Nanobody mutants against a Moraxellaceae hemerythrin domain protein

The target is a hemerythrin HHE cation binding domain-containing protein from Moraxellaceae.

Target sequence: MNLIEALNQSHKNIRSLGEKLANCADTEQQLALFAELWQQFFLHEHAEEQIAFQLMVKKDISNQQFTDKTLQYAVDEHHYFEQFVENIALMPPNRPECYKLMQELVLQLDSHMKHEEAYIFPRLTEQLNDEQNERLTAQYLHALKLK

Starting nanobody (VHH), numbered sequentially like the target: EVQLVESGGGLVQPGGSLRLSCAASGRTSSLYHMAWFRQAPGQEREFVAGIRLSVGVTLYADSVRGRFTNSRDNSKNTLYLQMNSLRAEDTAVYYCAATSVDYPWIYRYPEGYDYWGQGTLVTVSS

Modelled complex:
Amino acid sequence: MNLIEALNQSHKNIRSLGEKLANCADTEQQLALFAELWQQFFLHEHAEEQIAFQLMVKKDISNQQFTDKTLQYAVDEHHYFEQFVENIALMPPNRPECYKLMQELVLQLDSHMKHEEAYIFPRLTEQLNDEQNERLTAQYLHALKLK
Amino acid sequence: EVQLVESGGGLVQPGGSLRLSCAASGRTSSLYHMAWFRQAPGQEREFVAGIRLSVGVTLYADSVRGRFTNSRDNSKNTLYLQMNSLRAEDTAVYYCAATSVDYPWIYRYPEGYDYWGQGTLVTVSS
Repeated sequence: MNLIEALNQSHKNIRSLGEKLANCADTEQQLALFAELWQQFFLHEHAEEQIAFQLMVKKDISNQQFTDKTLQYAVDEHHYFEQFVENIALMPPNRPECYKLMQELVLQLDSHMKHEEAYIFPRLTEQLNDEQNERLTAQYLHALKLK
Repeated sequence: EVQLVESGGGLVQPGGSLRLSCAASGRTSSLYHMAWFRQAPGQEREFVAGIRLSVGVTLYADSVRGRFTNSRDNSKNTLYLQMNSLRAEDTAVYYCAATSVDYPWIYRYPEGYDYWGQGTLVTVSS
């Protein structure tokens, strides 16, 4: 498994949790699914910033464009999601408005992941030799297991 | 097609409070986001606070978190910015902005917004 495959697998796992949440009527199960989904995305976004985005800054074929705009937009969107989740945490968990916010976040996370798949992941592939790819993949997967 | 009018600016002492209003009219049902930006003399416009209209989720710049509160009337025609614990560095012209395009990742950038008000001046001075 290489780094791009690992990143895509994380996106696939997060989408699968989103589908389960969308098809779940039980409030306690909705909360549990949402908590797991957010934990996986949060670990993914931090590992992505620390491991994948650092590679693009450090060895940037396009130079300052990735540093100035593409990476900054992704980081800002990660901060946006964190604040979105803070809004969910302030709501009473037992009512339709809370679930509506969870579903809205899931849709926005999917849009975010599609943007990364289209504009960020292809450029990571161009940056890596086999040894770098193996090492960074291992670091990324290790980071996903941290709690 | 959408018009935004800000009000509520004025002179206030440090530590004081102000409440800004942004009245929106026209095709407001097409809007995805509204935001407050501010501009001090000689500076670029900076993001202050935003709201995703479909669900009422609020967002803040780090410099104002805990001091400013973004909110919306039940009518959904007016956006408010409650500004507490004001500081001299909060002195700026405050602009209301809105967009009919769903680009949540660009929420803090002026280029993400299609409609702008004319601004309201807030002065925080001792």

All structures and binding effects here are computed, and only experiments could confirm them.

The first mutant is H33W, in CDR1. In silico, its affinity improves greatly over the starting design. H33 only grazes target Y80, whereas W33 packs against it, probably because the larger indole ring reaches further. Nearby, binder R52 gains packing and a hydrogen bond with Y80, and binder P104 now rests on target E77. This mutant becomes the working design.

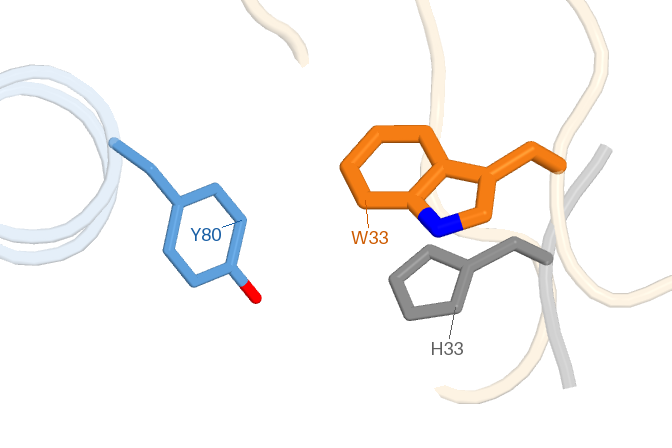
H33W beside target Y80, with the old side chain in gray, the new one in orange and target residues in blue. The close-ups each come from a single predicted structure, whose polar contacts are dashed; only those that persist from model to model count as bonds in the text.

With R52N/L59Y/Y109D, the binder is predicted to bind far more loosely than the working design. No reliable pose emerges, so only the old contacts are known: R52 with target Y80, L59 with Y80 and Q83, and Y109 with Y73 and D76. Replacing a ring that hydrogen bonds to D76 with another acid could cause repulsion, but the three effects cannot be separated. The mutations are dropped.

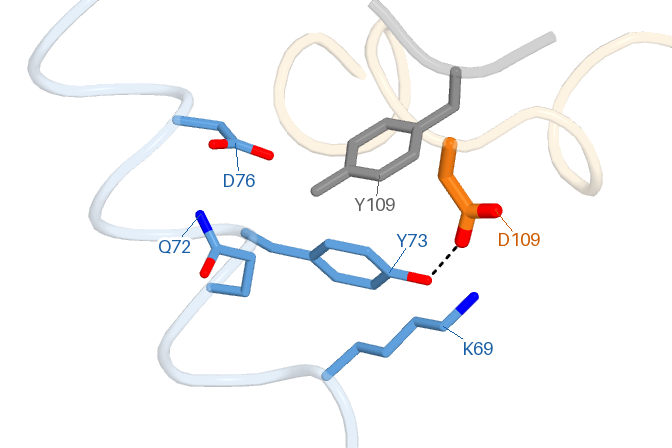
Y109D with target K69, Q72, Y73 and D76.

Once V55T/T58S/R108T is made, the binder is expected to grip the target much more weakly. Its placement becomes uncertain. In the working design, V55 lies against target L101 and E104, T58 hydrogen bonds to N87, and R108 forms a salt bridge with D76. The mutant adds a hydroxyl beside a leucine and removes a complementary charge, either of which might hurt. It is set aside.

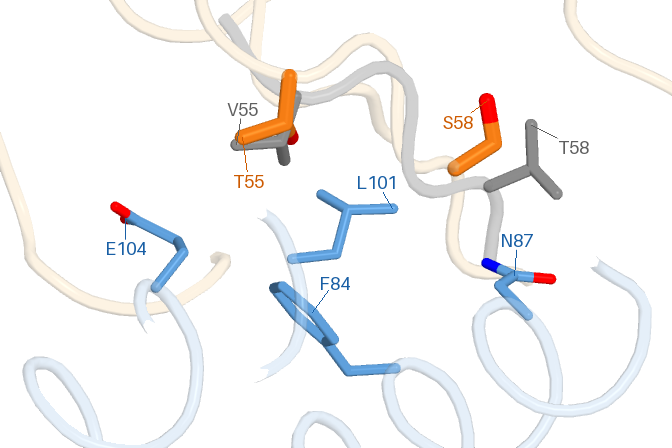
V55T and T58S with target F84, N87, L101 and E104.

For G56R/L59R/Y109E, computed affinity declines steeply, and the complex cannot be modelled with confidence. G56 sits at the fringe of target N87, where an arginine may not fit. L59R puts a charge where leucine covered Y80 and Q83, and Y109E brings an acid toward D76. These are all plausible liabilities, and the working design stays as it is.

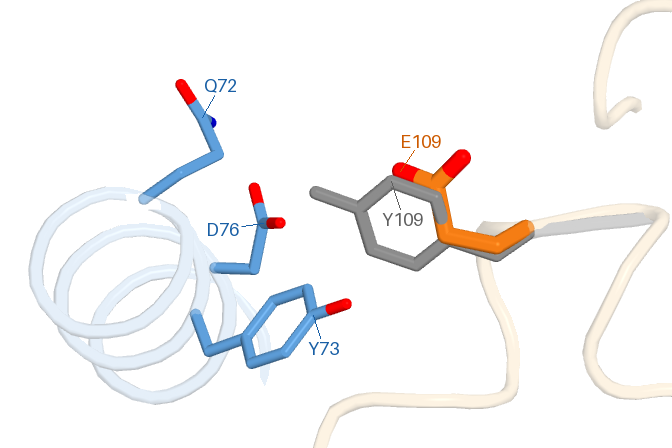
Y109E laid onto the earlier design's pose, with target Q72, Y73 and D76.

With V57I in CDR2, the binder is predicted to bind more tightly. V57 packs on target F84 and N87, and I57 keeps both while also reaching Y80. Binder V55 loses its contact with L101, but the extra methyl group seems to outweigh that by filling space beside the aromatic rings. V57I joins the working design.

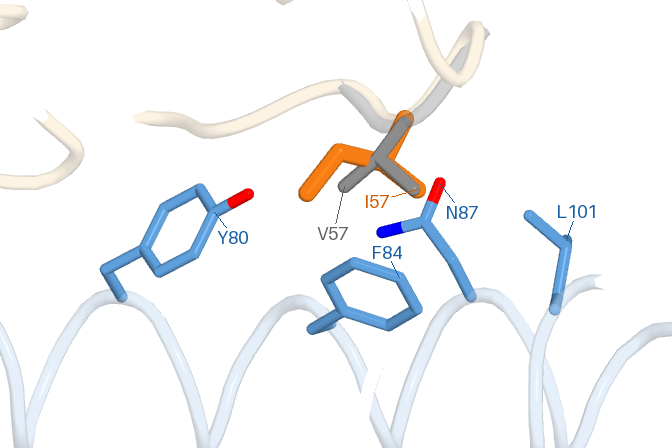
V57I with target Y80, F84, N87 and L101.

Once T99G/Y103R/W105Y is made in CDR3, the binder is expected to hold the target more firmly. Y103 had no stable contact, while R103 forms a salt bridge with target E77. Y105 lies on Y73 and E77 just as the tryptophan did, position 99 stays out of contact, and binder Y107 gains packing on Y80. The new charge pair is an appealing explanation, though it is not tested alone. All three mutations are carried forward.

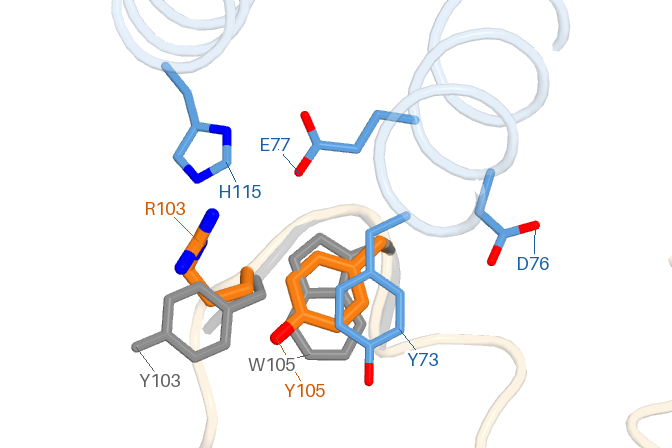
W105Y and Y103R with target Y73, D76, E77 and H115.

In silico, R52Y/I57W/T58A falls far below the working design in affinity. The prediction settles on no clear pose. Beforehand, R52 hydrogen bonds to target Y80 and Q108, I57 packs on F84 and N87, and T58 hydrogen bonds to N87. Two bulky rings may crowd this part of CDR2, and alanine has no hydroxyl to offer N87. None of these mutations is kept.

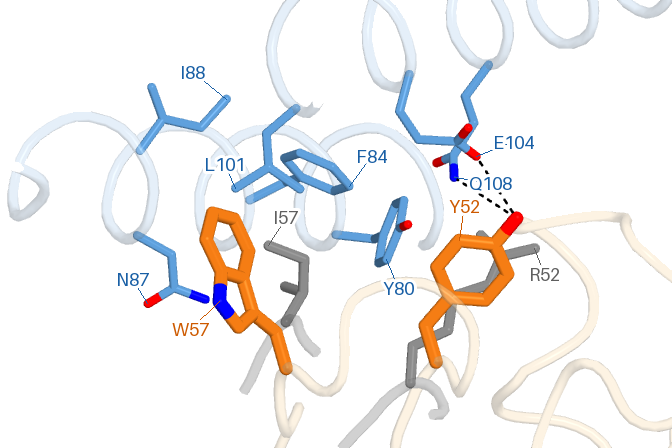
I57W and R52Y with target Y80, F84, N87, I88, L101, E104 and Q108.

With I57T/R103T/P104V, modelled binding is much looser. The smaller T57 still touches target F84 but lets go of N87, and T103 loses the salt bridge to E77. V104 retains proline's packing on E77 and Y80, though it may hold the loop less rigidly. Binder R52 also exchanges its hydrogen bond to Q108 for a salt bridge with target E104. The losses at 57 and 103 are likely contributors, and the mutant is discarded.

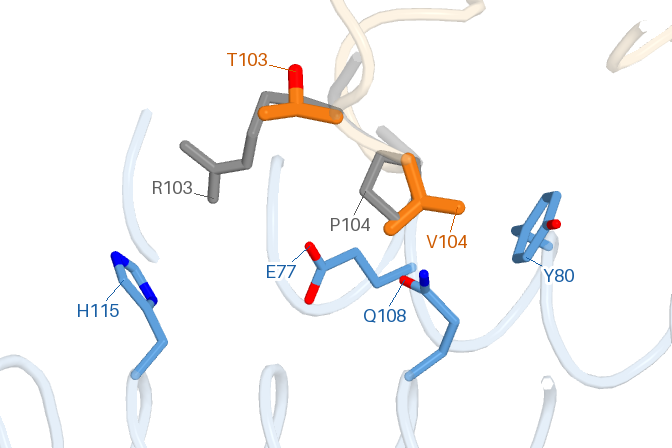
P104V and R103T with target E77, Y80, Q108 and H115.

Once R52Y/L59V/Y109F is made, the predicted grip weakens sharply. Y52 merely brushes target Y80, E104 and Q108, without arginine's hydrogen bonds. F109 stays against D76 but lacks the hydroxyl to bond with it, and it no longer packs on Y73. V59 preserves leucine's contacts with Y80 and Q83, and binder I57 picks up L101. The contacts point to 52 and 109 as the probable trouble, and the working design is unchanged.

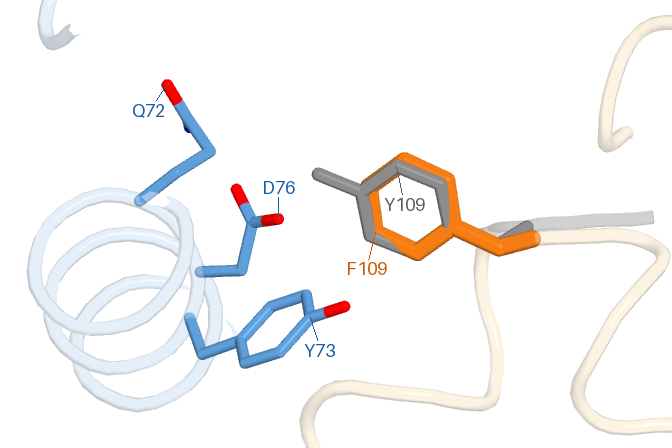
Y109F with target Q72, Y73 and D76.

For W33H/R52D/P104G, computed affinity declines relative to the working design. All three positions give up packing on target Y80: H33 makes no lasting contact, D52 keeps a hydrogen bond to Y80 but none to Q108, and G104 hardly reaches Y80 and leaves E77. Binder V55 gains F84. Uncovering Y80 probably explains the decline, in line with the earlier benefit of H33W. The mutations are not retained.

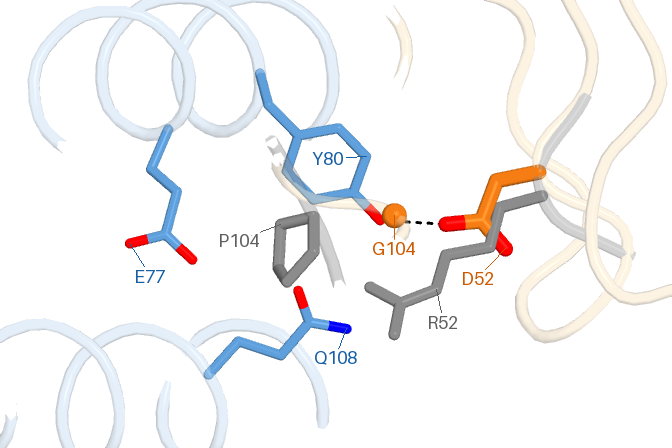
R52D and P104G with target E77, Y80 and Q108.

With R52K/T58I/L59Y, the binder is predicted to bind far more loosely, and no trustworthy pose is found. Lysine keeps the charge at 52 but lacks the flat guanidinium group that engaged target Y80 and Q108. Isoleucine removes the hydroxyl beside N87, and tyrosine may be too large for leucine's place on Y80 and Q83. Which matters most is unclear, and the mutant is dropped.

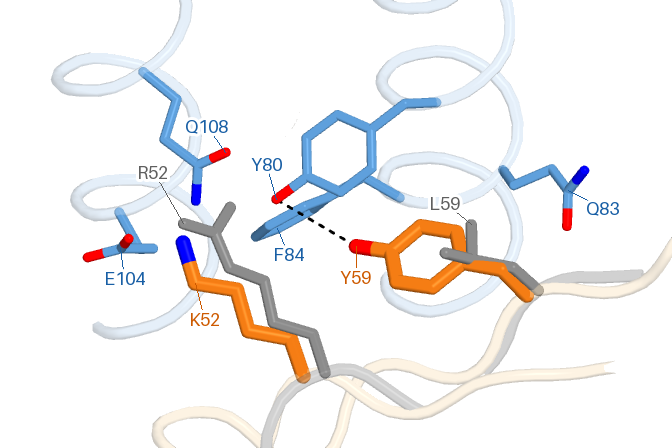
L59Y and R52K with target Y80, Q83, F84, E104 and Q108.

Once S100T is made, the binder is expected to grip about as tightly as the working design. Neither serine nor threonine at this CDR3 position makes a persistent contact with the target, so the added methyl group apparently has little to act on. The working design keeps S100.

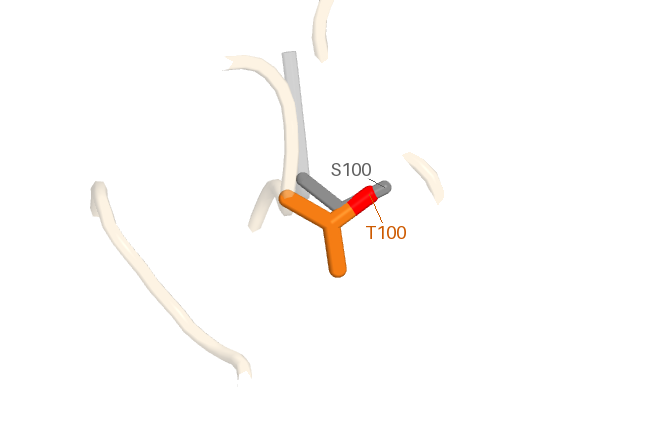
S100T, with no target residue close enough to be drawn.

In silico, R52K/G56A/Y109F loses a great deal of affinity. The mutations look conservative, yet the binder's position becomes uncertain. K52 may not reproduce arginine's bonds to target Y80 and Q108, A56 restricts a flexible spot near N87, and F109 removes the hydroxyl that served D76. Small changes may add up here, and none is adopted.

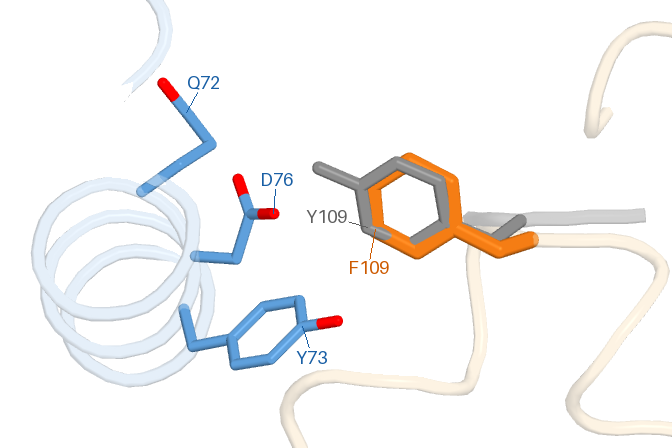
Y109F with target Q72, Y73 and D76.

With R52I alone, modelled binding is looser. I52 still packs on target Y80, but the hydrogen bonds to Y80 and Q108 disappear. Since nothing else is mutated, this suggests that hydrophobic contact is not enough at 52 and that a well-placed polar group helps. The working design keeps R52.

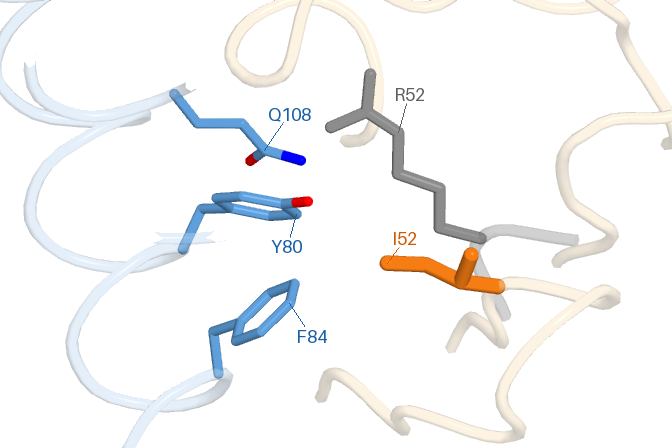
R52I with target Y80, F84 and Q108.

Once I57K/T58K/Y109S is made, the binder is expected to hold on much more weakly. The model gives no dependable pose. One lysine replaces the aliphatic side chain on target F84, another replaces the threonine bonded to N87, and serine is probably too short to span Y73 and D76 as Y109 does. Any of these could contribute, and the mutant is set aside.

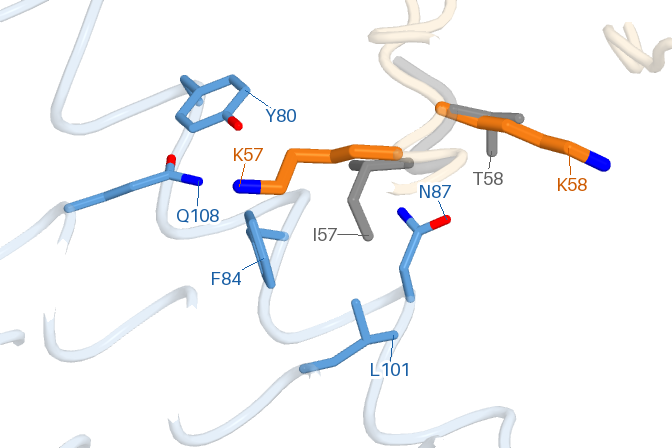
I57K and T58K laid onto the earlier design's pose, with target Y80, F84, N87, L101 and Q108.

For Y109L, computed affinity is lower than that of the working design. L109 keeps the packing on target Y73 but loses both packing and hydrogen bonding with D76, and binder P104 slips off E77. Tyrosine seems to suit this site because it offers a ring to the aromatic neighbor and a hydroxyl to the acidic one. Y109 stays.

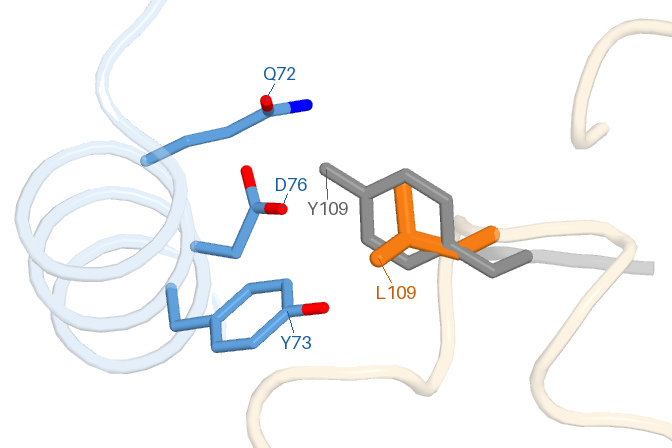
Y109L with target Q72, Y73 and D76.

With W33H/Y107F/Y109H, the binder is predicted to bind far more loosely. No convincing pose remains. W33 and Y107 both lie on target Y80 in the working design, while Y109 covers Y73 and D76. Reversing the helpful H33W probably costs something, and the shorter H109 may miss D76, but the effect of Y107F cannot be read from this combination. The mutations are discarded.

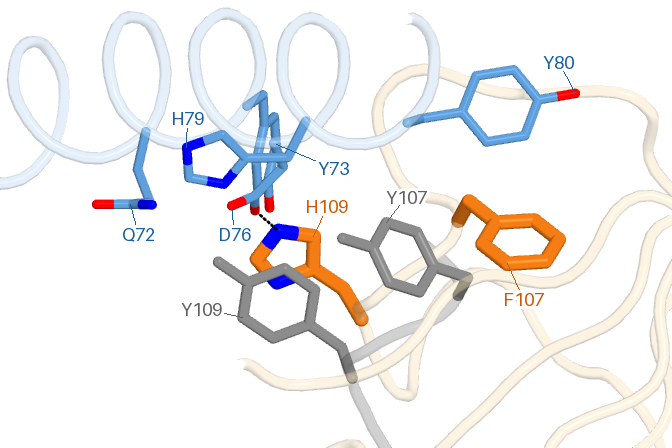
Y109H and Y107F with target Q72, Y73, D76, H79 and Y80.

Once R52N/V101D/I106L is made, the binder is expected to grip more tightly than the working design. N52 keeps the hydrogen bond to target Y80 while giving up arginine's packing there and its bond to Q108. Binder V55 gains F84, and CDR3 positions 101 and 106 have no regular contact before or after. The contacts do not readily explain the gain. All three mutations are kept, which suggests that the earlier R52N/L59Y/Y109D suffered from its other mutations or its different background.

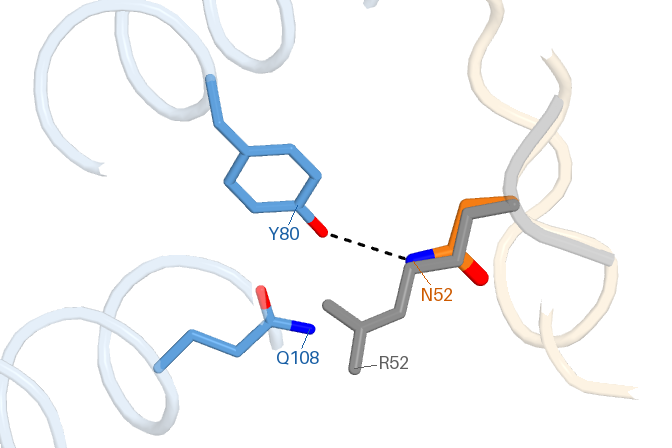
R52N with target Y80 and Q108.

That mutant is the best design overall. It carries H33W/R52N/V57I/T99G/V101D/Y103R/W105Y/I106L, has a confidently modelled interface, and is predicted to bind far better than the starting nanobody.

Final sequence: EVQLVESGGGLVQPGGSLRLSCAASGRTSSLYWMAWFRQAPGQEREFVAGINLSVGITLYADSVRGRFTNSRDNSKNTLYLQMNSLRAEDTAVYYCAAGSDDRPYLYRYPEGYDYWGQGTLVTVSS

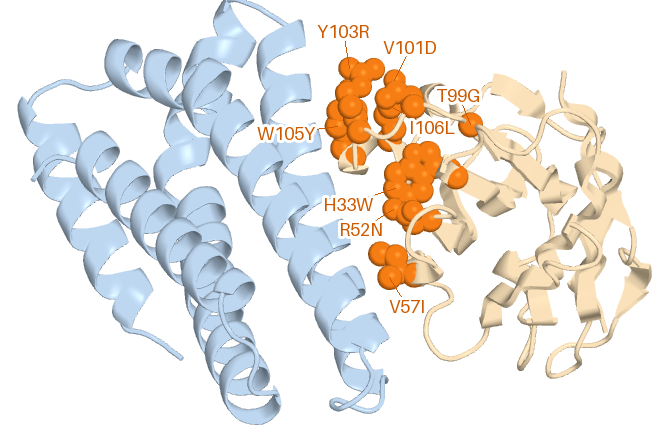
The whole final complex, with the target in pale blue, the binder in pale orange and side chains that differ from the start as orange spheres.

The predictions favor a binder that surrounds Y80 on the target's helical surface. Binder W33, I57, L59, P104 and Y107 all pack on this ring, and N52 hydrogen bonds to it. The clearest evidence, from single mutations, supports tryptophan over histidine at 33, isoleucine over valine at 57, and arginine over isoleucine at 52. The short, polar asparagine also serves at 52 in the final combination.

On one side, the models favor medium-sized aliphatic residues at binder 55 and 57 against the patch around target F84. Hydrogen bonds from T58 to target N87 and from the Y60 backbone to Q83, plus a salt bridge from framework R65 to E86, complete that edge, although Y60 and R65 are never varied. On the other side, target Y73, D76 and E77 are met by aromatic and basic CDR3 residues: Y105, R108 and Y109, whose tyrosine is preferred to leucine in a direct comparison. R103 arrives in an improved mutant, but its salt bridge to E77 is not among the final contacts, so its role is less certain.

The predictions argue against stripping packing from Y80, making 52 purely hydrophobic, or giving up the tyrosine at 109, since every mutant that replaces it fares worse. Acids facing D76, bulky or charged residues at 56, 57 and 59, and replacements for T58 also look unfavorable, though those warnings rest only on combined mutations.